# Fitting a minibinder to a CBS domain protein

How do you cover an oily patch that has charges along its edge? Nonpolar side chains must fit closely enough to displace water, while any charged group caught in the interface needs a partner or a route back to solvent. That is the problem posed by this target, a CBS domain-containing protein from Archangiaceae, and the starting point is a 63-residue minibinder with two helices joined by a loop.

Target sequence: MKGHARNLMTAPVKSVSLGMPISDIAILLVEERIGGAPVTDDDGRVLGMISEVDIMAALLRGLPLRTPVEEVMTSPVHTVNEFDLTDKVMELFRQHRIHHLPVVREEKLLGMITPADVIRYLAEDFPENGRMA

Starting binder: MSPALRHLLDALQARVDRDGAAAFDPDNPRGAPLIDATLELLFAIIVNGTVPEAEIDRRIDAQ

In silico complex, binder last:
């Protein structure tokens, strides 16, 4: 059951840049069928996360649809390195209400892990016809 | 802001007033579908310019 963050992650990932308006981000999230995206600088470094929840919160605050992502994103965010062990990843999900966990190599975005990725990874390791004990 | 977007915001605010902020908790079984429906309606408003108010109400109320 042990592995690394890179074994759980989805890659490549769609990311957004500073200055992107929340309307464009809403389109991206719906078209890509994803709940959130990392926010990166020009060098691919993770600055934060923007999610459907962040967009909804911005709407309820009455913010304009052209509000740039950096005004509403979650920052800072937890990240893991590509070779961090799956136990660390699972501990972060358990201790924090994380819905999107960027995976980095030297601070640069490599991939992302969601609760669904964790569930899928665990399901692949589950013994067939597991015992009820 | 467009009338459809204003209607969506009013519907969301009414849901918060009724059920509290937890209505939009993604870890709540009812919250995740409501968030999804909201984003789909927002997408439709952005792309098509409008969505009928009855459809906004129907999709929000279904959650």
């Amino acid at each position: 059951m042990k592995g690394h963050a890179r074994n759980l992650m989805t890659a490549p990932v769609k990311s957004v840049s500073l200055g992107m308006p929340i309307s464009d981000i809403a389109i991206l999230l719906v078209e890509e069928r994803i709940g959130g995206a990392p926010v990166t600088d020009d060098d691919g470094r993770v600055l934060g996360m923007i999610s459907e929840v962040d967009i909804m919160a911005a709407l309820l605050r009455g913010l304009p649809l052209r509000t740039p992502v950096e005004e509403v994103m979650t920052s800072p965010v937890h990240t893991v390195n590509e070779f961090d062990l799956t136990d660390k990843v699972m501990e972060l999900f358990r201790q924090h209400r994380i819905h999107h966990l960027p995976v980095v190599r030297e601070e640069k975005l490599l991939g992302m892990i969601t609760p669904a990725d964790v569930i899928r990874y665990l399901a692949e390791d589950f013994p067939e016809n597991g015992r009820m004990a | 802001m467009s009338p459809a977007l204003r209607h969506l915001l009013d519907a969301l605010q009414a849901r918060v007033d009724r059920d509290g902020a937890a209505a939009f908790d993604p870890d709540n079984p009812r919250g995740a579908p409501l968030i999804d429906a909201t984003l789909e309606l927002l997408f439709a408003i952005i792309v098509n310019g409008t969505v009928p108010e009855a459809e906004i109400d129907r999709r929000i109320d279904a959650q």

All structures and outcomes here are computed predictions, and none has been tested experimentally.

At the start, the binder's first helix lies against target Leu59, Leu60 and Leu65. Its loop covers target Val53 and Met56 and reaches Arg97 and His99. Its second helix runs from target Glu52 and Met56 across to Ala26, Ile27 and Val30. Each design below mutates the best binder so far, called the reference, and is compared with it.

1. Is a design with phenylalanine in place of both Leu12 and Ile46 predicted to improve on the starting binder? No, it is a large step backward. In the reference, Leu12 on the first helix only grazes target Leu60, while Ile46 on the second rests against target Ser23 and Ile27. The mutant cannot be placed reliably on the target. The aromatic rings may be too bulky, but their separate effects are unknown, and neither is kept.

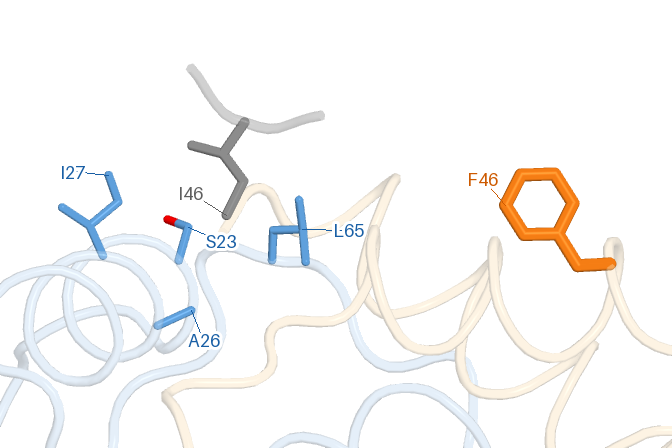
Phenylalanine (orange) in place of Ile46 (gray), overlaid on the reference pose, with target Ser23, Ala26, Ile27 and Leu65 in blue. Here and below, any dashes link polar atoms that lie close in one sampled model; the text counts only contacts that most of the models share.

2. Could methionine in place of Ile35, with glutamate in place of Ile46, cost the binder some of its grip? Yes, the predicted grip loosens sharply. Ile35, on the second helix, normally meets target Glu52 and Met56, and the mutant has no dependable pose to compare. A carboxylate beside target Ile27 would plausibly lose water without gaining a partner, though the methionine may share the blame. The starting binder stays.

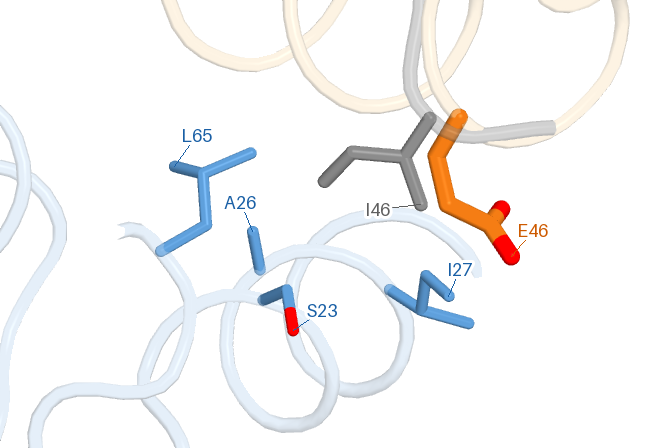
Glutamate in place of Ile46, overlaid on the reference pose near target Ser23, Ala26, Ile27 and Leu65.

3. Is methionine in place of Leu9 likely to hurt the interaction? No, it is predicted to help. Leucine at this first-helix position touches target Leu59, whereas methionine lies against Gly62 in a target loop. Glycine leaves its backbone accessible, and a longer, flexible side chain may settle there more easily. This design becomes the reference.

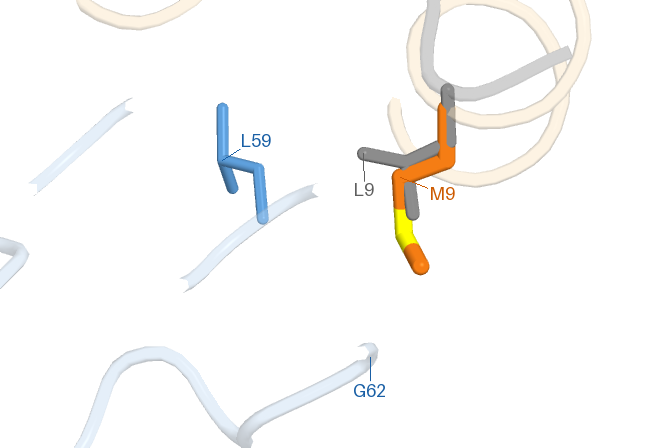
Methionine in place of Leu9, with target Leu59 and Gly62.

4. If glutamate in place of Leu5 and methionine in place of Ile35 were the only differences, would binding stay the same? No, it is expected to fall steeply. Leu5, early in the first helix, leans on target Leu65, a poor neighbor for a charge. No trustworthy pose emerges, and the pair is dropped. Methionine at 35 has now appeared in two poor designs, but each time with a new glutamate, so its own effect is unclear.

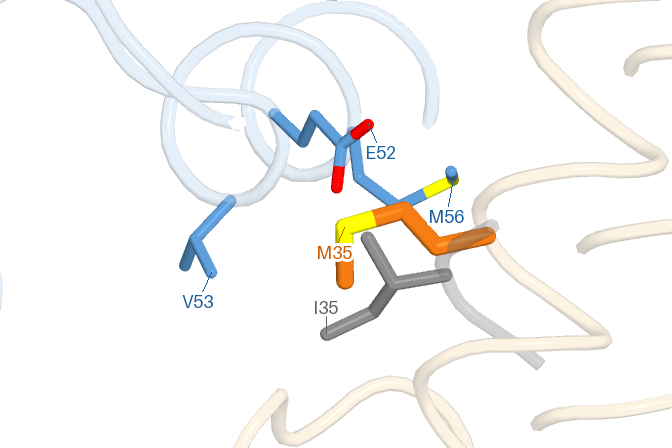
Methionine in place of Ile35, with target Glu52, Val53 and Met56.

5. How does the binder fare with valine in place of Leu5 and serine in place of Asp27? It is predicted to underperform the reference badly. The loop's Asp27 forms a salt bridge with target Arg97 and a hydrogen bond to His99. Serine cannot supply that charge, and valine has less reach toward target Leu65. Either loss could matter, and the mutant's placement is too uncertain to say which. Both are set aside.

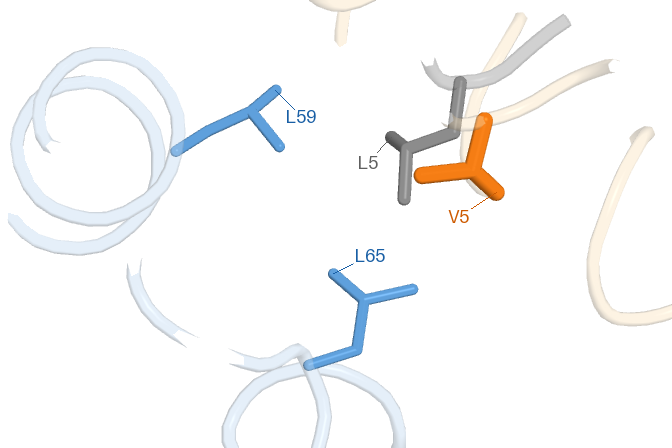
Valine in place of Leu5, with target Leu59 and Leu65.

6. Which way does isoleucine in place of Leu12 shift affinity? Downward, and by a lot, according to the prediction. Leu12 only brushes target Met56, Leu59 and Leu60, yet its isomer leaves the binder without a convincing pose. Isoleucine branches closer to the backbone, which may disturb how the first helix sits. Leucine stays.

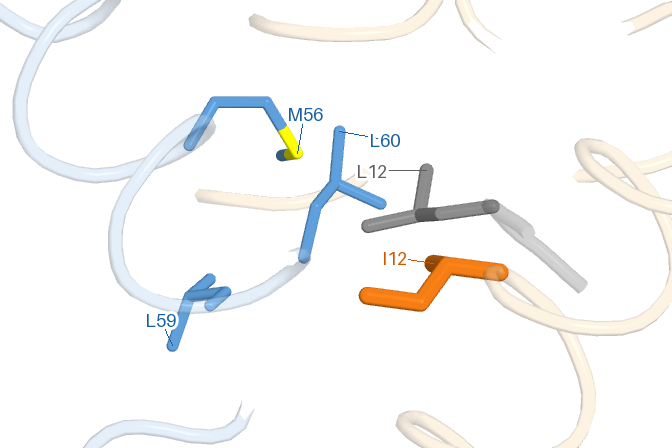
Isoleucine in place of Leu12, with target Met56, Leu59 and Leu60.

7. Is phenylalanine in place of Leu12, this time alone, an improvement? No, it is predicted to be far worse. The ring does settle onto target Met56 and Leu60, but binder Met9 loses target Gly62, Val16 loses target Leu60, and Ile35 loses target Met56. The larger side chain seems to gain its contacts at its neighbors' expense. Together with the isoleucine result, this suggests that leucine's shape matters here, and the reference holds.

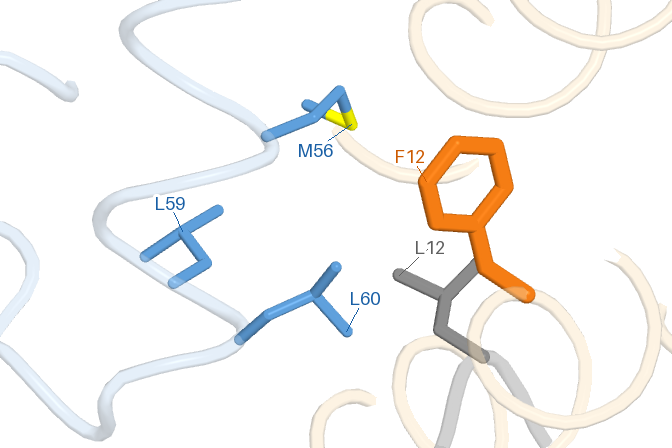
Phenylalanine in place of Leu12, with target Met56, Leu59 and Leu60.

8. Could isoleucine in place of Leu5 loosen the binder's hold? Yes, the modelled hold is much weaker. Isoleucine still meets target Leu65, while binder Met9 picks up target Leu59 and binder Leu34 picks up target Met56. These contacts do not explain the loss. The mutation is discarded.

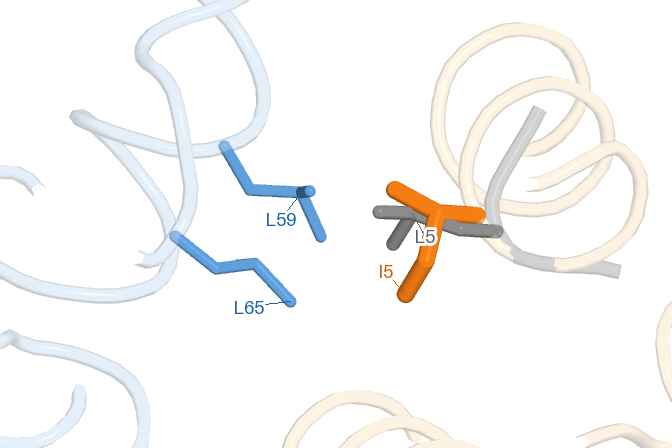
Isoleucine in place of Leu5, with target Leu59 and Leu65.

9. Is lysine in place of Leu39 likely to harm the interaction? Yes, the predicted harm is severe. Leu39 sits in the middle of the second helix, against target Ala26, Glu52 and Ile55. Lysine could in principle pair with that glutamate, but no reliable bound arrangement is found. Burying a charge among the nonpolar neighbors may cost too much, and Leu39 is retained.

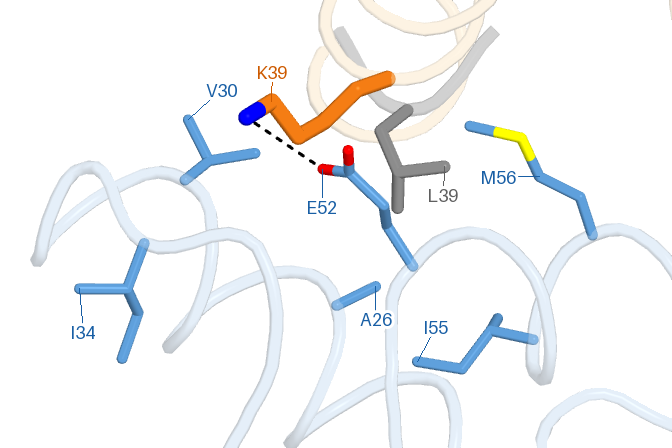
Lysine in place of Leu39, with target Ala26, Val30, Ile34, Glu52, Ile55 and Met56.

10. With arginine in place of Met9 as the only difference, would binding remain the same? No, it is predicted to increase greatly. Arginine trades methionine's contact with target Gly62 for Leu59 and Leu60. Binder Met1 takes over Gly62, and binder Leu5 and Leu8 both reach target Leu59, although Val16 and Leu42 lose target Leu60 and Leu59, respectively. No salt bridge to the target appears, so arginine probably lays its hydrocarbon stem on the leucines and keeps its charged tip in water. This is the new reference.

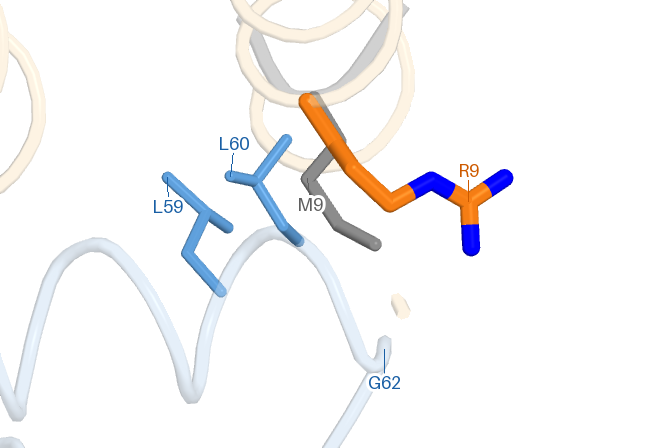
Arginine in place of Met9, with target Leu59, Leu60 and Gly62.

11. How does valine in place of Met1 affect the binder? It is expected to roughly match the reference. The terminal residue gives up target Gly62 and finds no lasting partner. Binder Leu5 and Leu8 leave target Leu59, while Val16 and Leu42 regain their earlier contacts. These exchanges may cancel out, and Met1 stays.

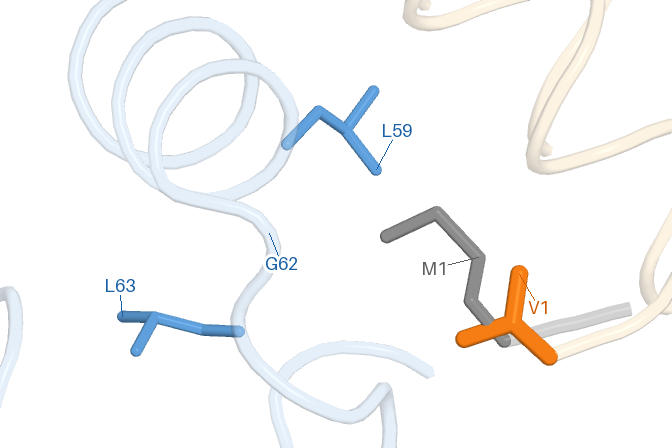
Valine in place of Met1, with target Leu59, Gly62 and Leu63.

12. Where does affinity go with lysine in place of Leu39 and glycine in place of Phe43? Down, with a large predicted drop. Here lysine does form a salt bridge with target Glu52, along with a hydrogen bond to the backbone of Ile34 and contacts with Leu29 and Val30. But where Phe43 covered target Ile27, Val30 and Glu31, glycine hardly reaches Ile27, and binder Leu12 loses target Met56 and Leu60. The new polar bonds apparently cannot offset the costs, which may include glycine's tendency to destabilize helices. Neither mutation is kept.

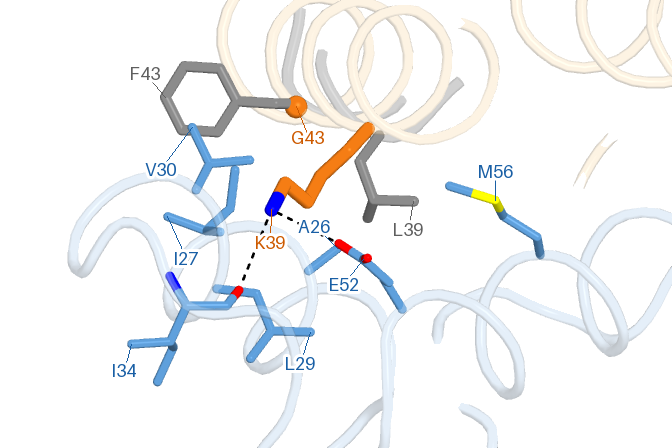
Lysine in place of Leu39 and glycine in place of Phe43, with target residues including Ile27, Leu29, Val30, Ile34 and Glu52.

13. Is valine in place of Leu39 predicted to beat the reference? No, the two are roughly equal. The shorter side chain keeps target Glu52 but lets go of Ala26 and Ile55, and binder Phe43 loses target Glu31. Meanwhile, binder Val16, Phe24 and Thr38 gain target Leu60, Val53 and Met56, respectively, which may compensate. The reference is unchanged.

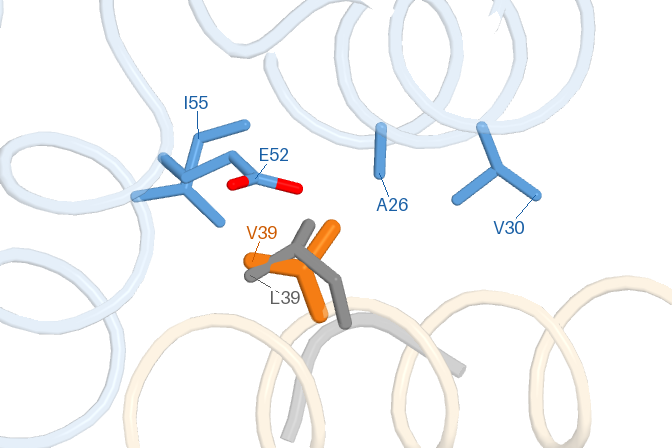
Valine in place of Leu39, with target Ala26, Val30, Glu52 and Ile55.

14. Could leucine in place of Phe24, with valine in place of Phe43, cost some grip? No, the predicted grip tightens. In the loop, Phe24 spanned target Met56, Ala57 and Leu60, and leucine keeps only Met56. Val43 holds target Ile27 and Val30 and exchanges Glu31 for Ala26. Binder Thr38 and Leu39 gain target Met56, and Leu39 also gains Val30, while binder Ile35 and Leu42 lose Met56 and Ala26, respectively. Smaller nonpolar side chains may let the second helix seat better, though neither mutation can be credited alone. Both go into the new reference.

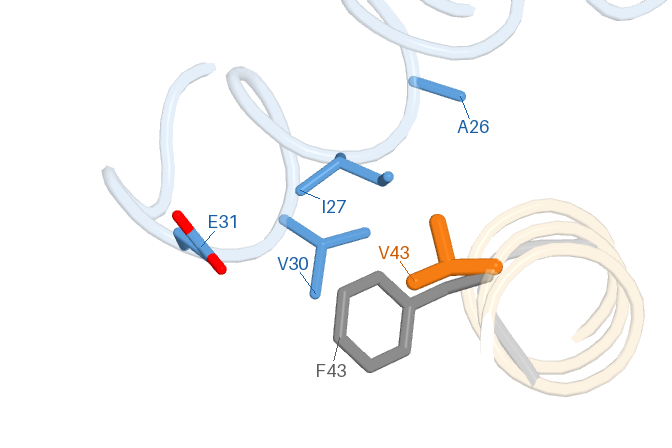
Valine in place of Phe43, with target Ala26, Ile27, Val30 and Glu31.

15. Is serine in place of Leu39 likely to hurt? No, the computed interaction stays about the same. Leucine's contacts with target Ala26, Val30, Ile55 and Met56 give way to a hydrogen bond with Glu52. Binder Ile35 gains target Val53, and binder Val47 gains target Ile27. As with valine, a small uncharged residue seems tolerable when other contacts adjust, but it does not displace Leu39.

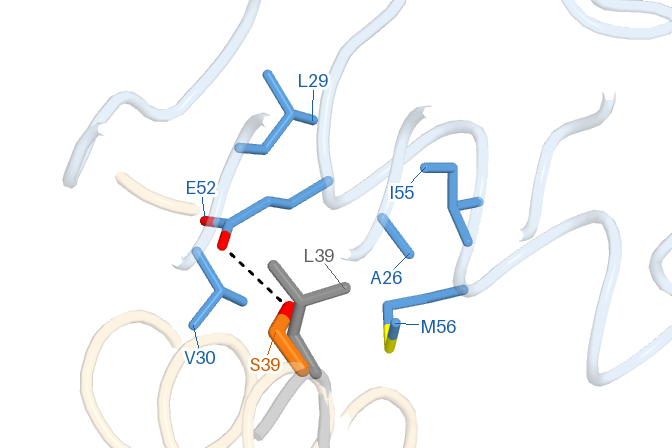
Serine in place of Leu39, with target Ala26, Leu29, Val30, Glu52, Ile55 and Met56.

16. If valine in place of Leu5 were the only change, would binding remain the same? Yes, it is predicted to be about equal, so the reference stands. Valine only skims target Leu59 and Leu65, where leucine sat snugly, but binder Leu42 and Ile46 now reach Leu65. This casts suspicion on the loss of Asp27 in design 5, although the binder has changed elsewhere since then.

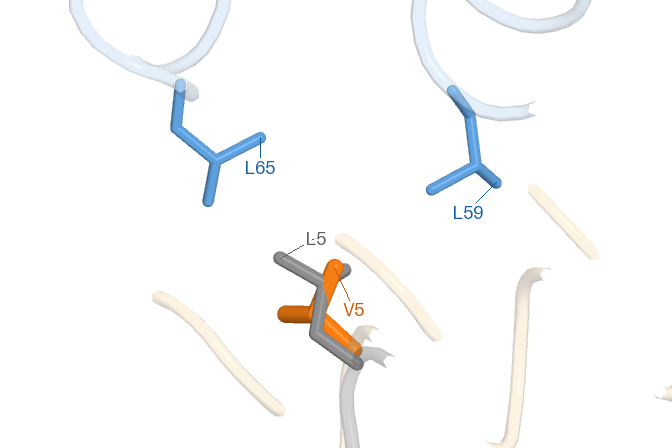
Valine in place of Leu5, with target Leu59 and Leu65.

The best binder overall is design 14, with arginine in place of the original Leu9, leucine in place of Phe24 and valine in place of Phe43. It is predicted to be far better than the start, and its interface is modelled with confidence.

Final binder: MSPALRHLRDALQARVDRDGAAALDPDNPRGAPLIDATLELLVAIIVNGTVPEAEIDRRIDAQ

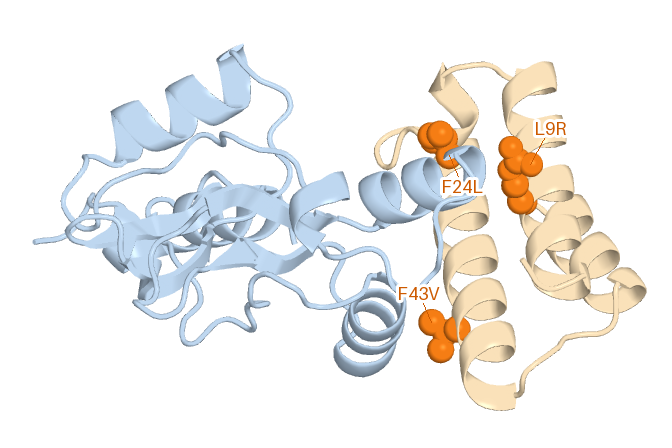
The final complex, with the target in pale blue, the binder in pale orange and the side chains that differ from the start as orange spheres.

So what does this target want? Along the binder's first helix, the predictions favor leucines at 5 and 12 and arginine at 9, which together with Leu8 cover target Met56, Leu59, Leu60 and Leu65. In the loop, the best design uses Leu24 and Pro26 for nonpolar contact and pairs Asp25 and Asp27 with target Arg97, though neither aspartate is tested alone. On the second helix, it places Ile46 and a compact Val43 against target Ile27, with the valine's benefit seen only alongside Leu24. Binder position 39 accepts uncharged leucine, valine or serine.

The predictions argue against isoleucine at 5, isoleucine or phenylalanine at 12, and lysine at 39. Paired mutations also suggest caution with glutamate at 5 or 46, phenylalanine at 46, serine at 27, methionine at 35 and glycine at 43. Overall, they favor moderately sized nonpolar side chains over the oily patch, with charges placed where they can probably stay near water.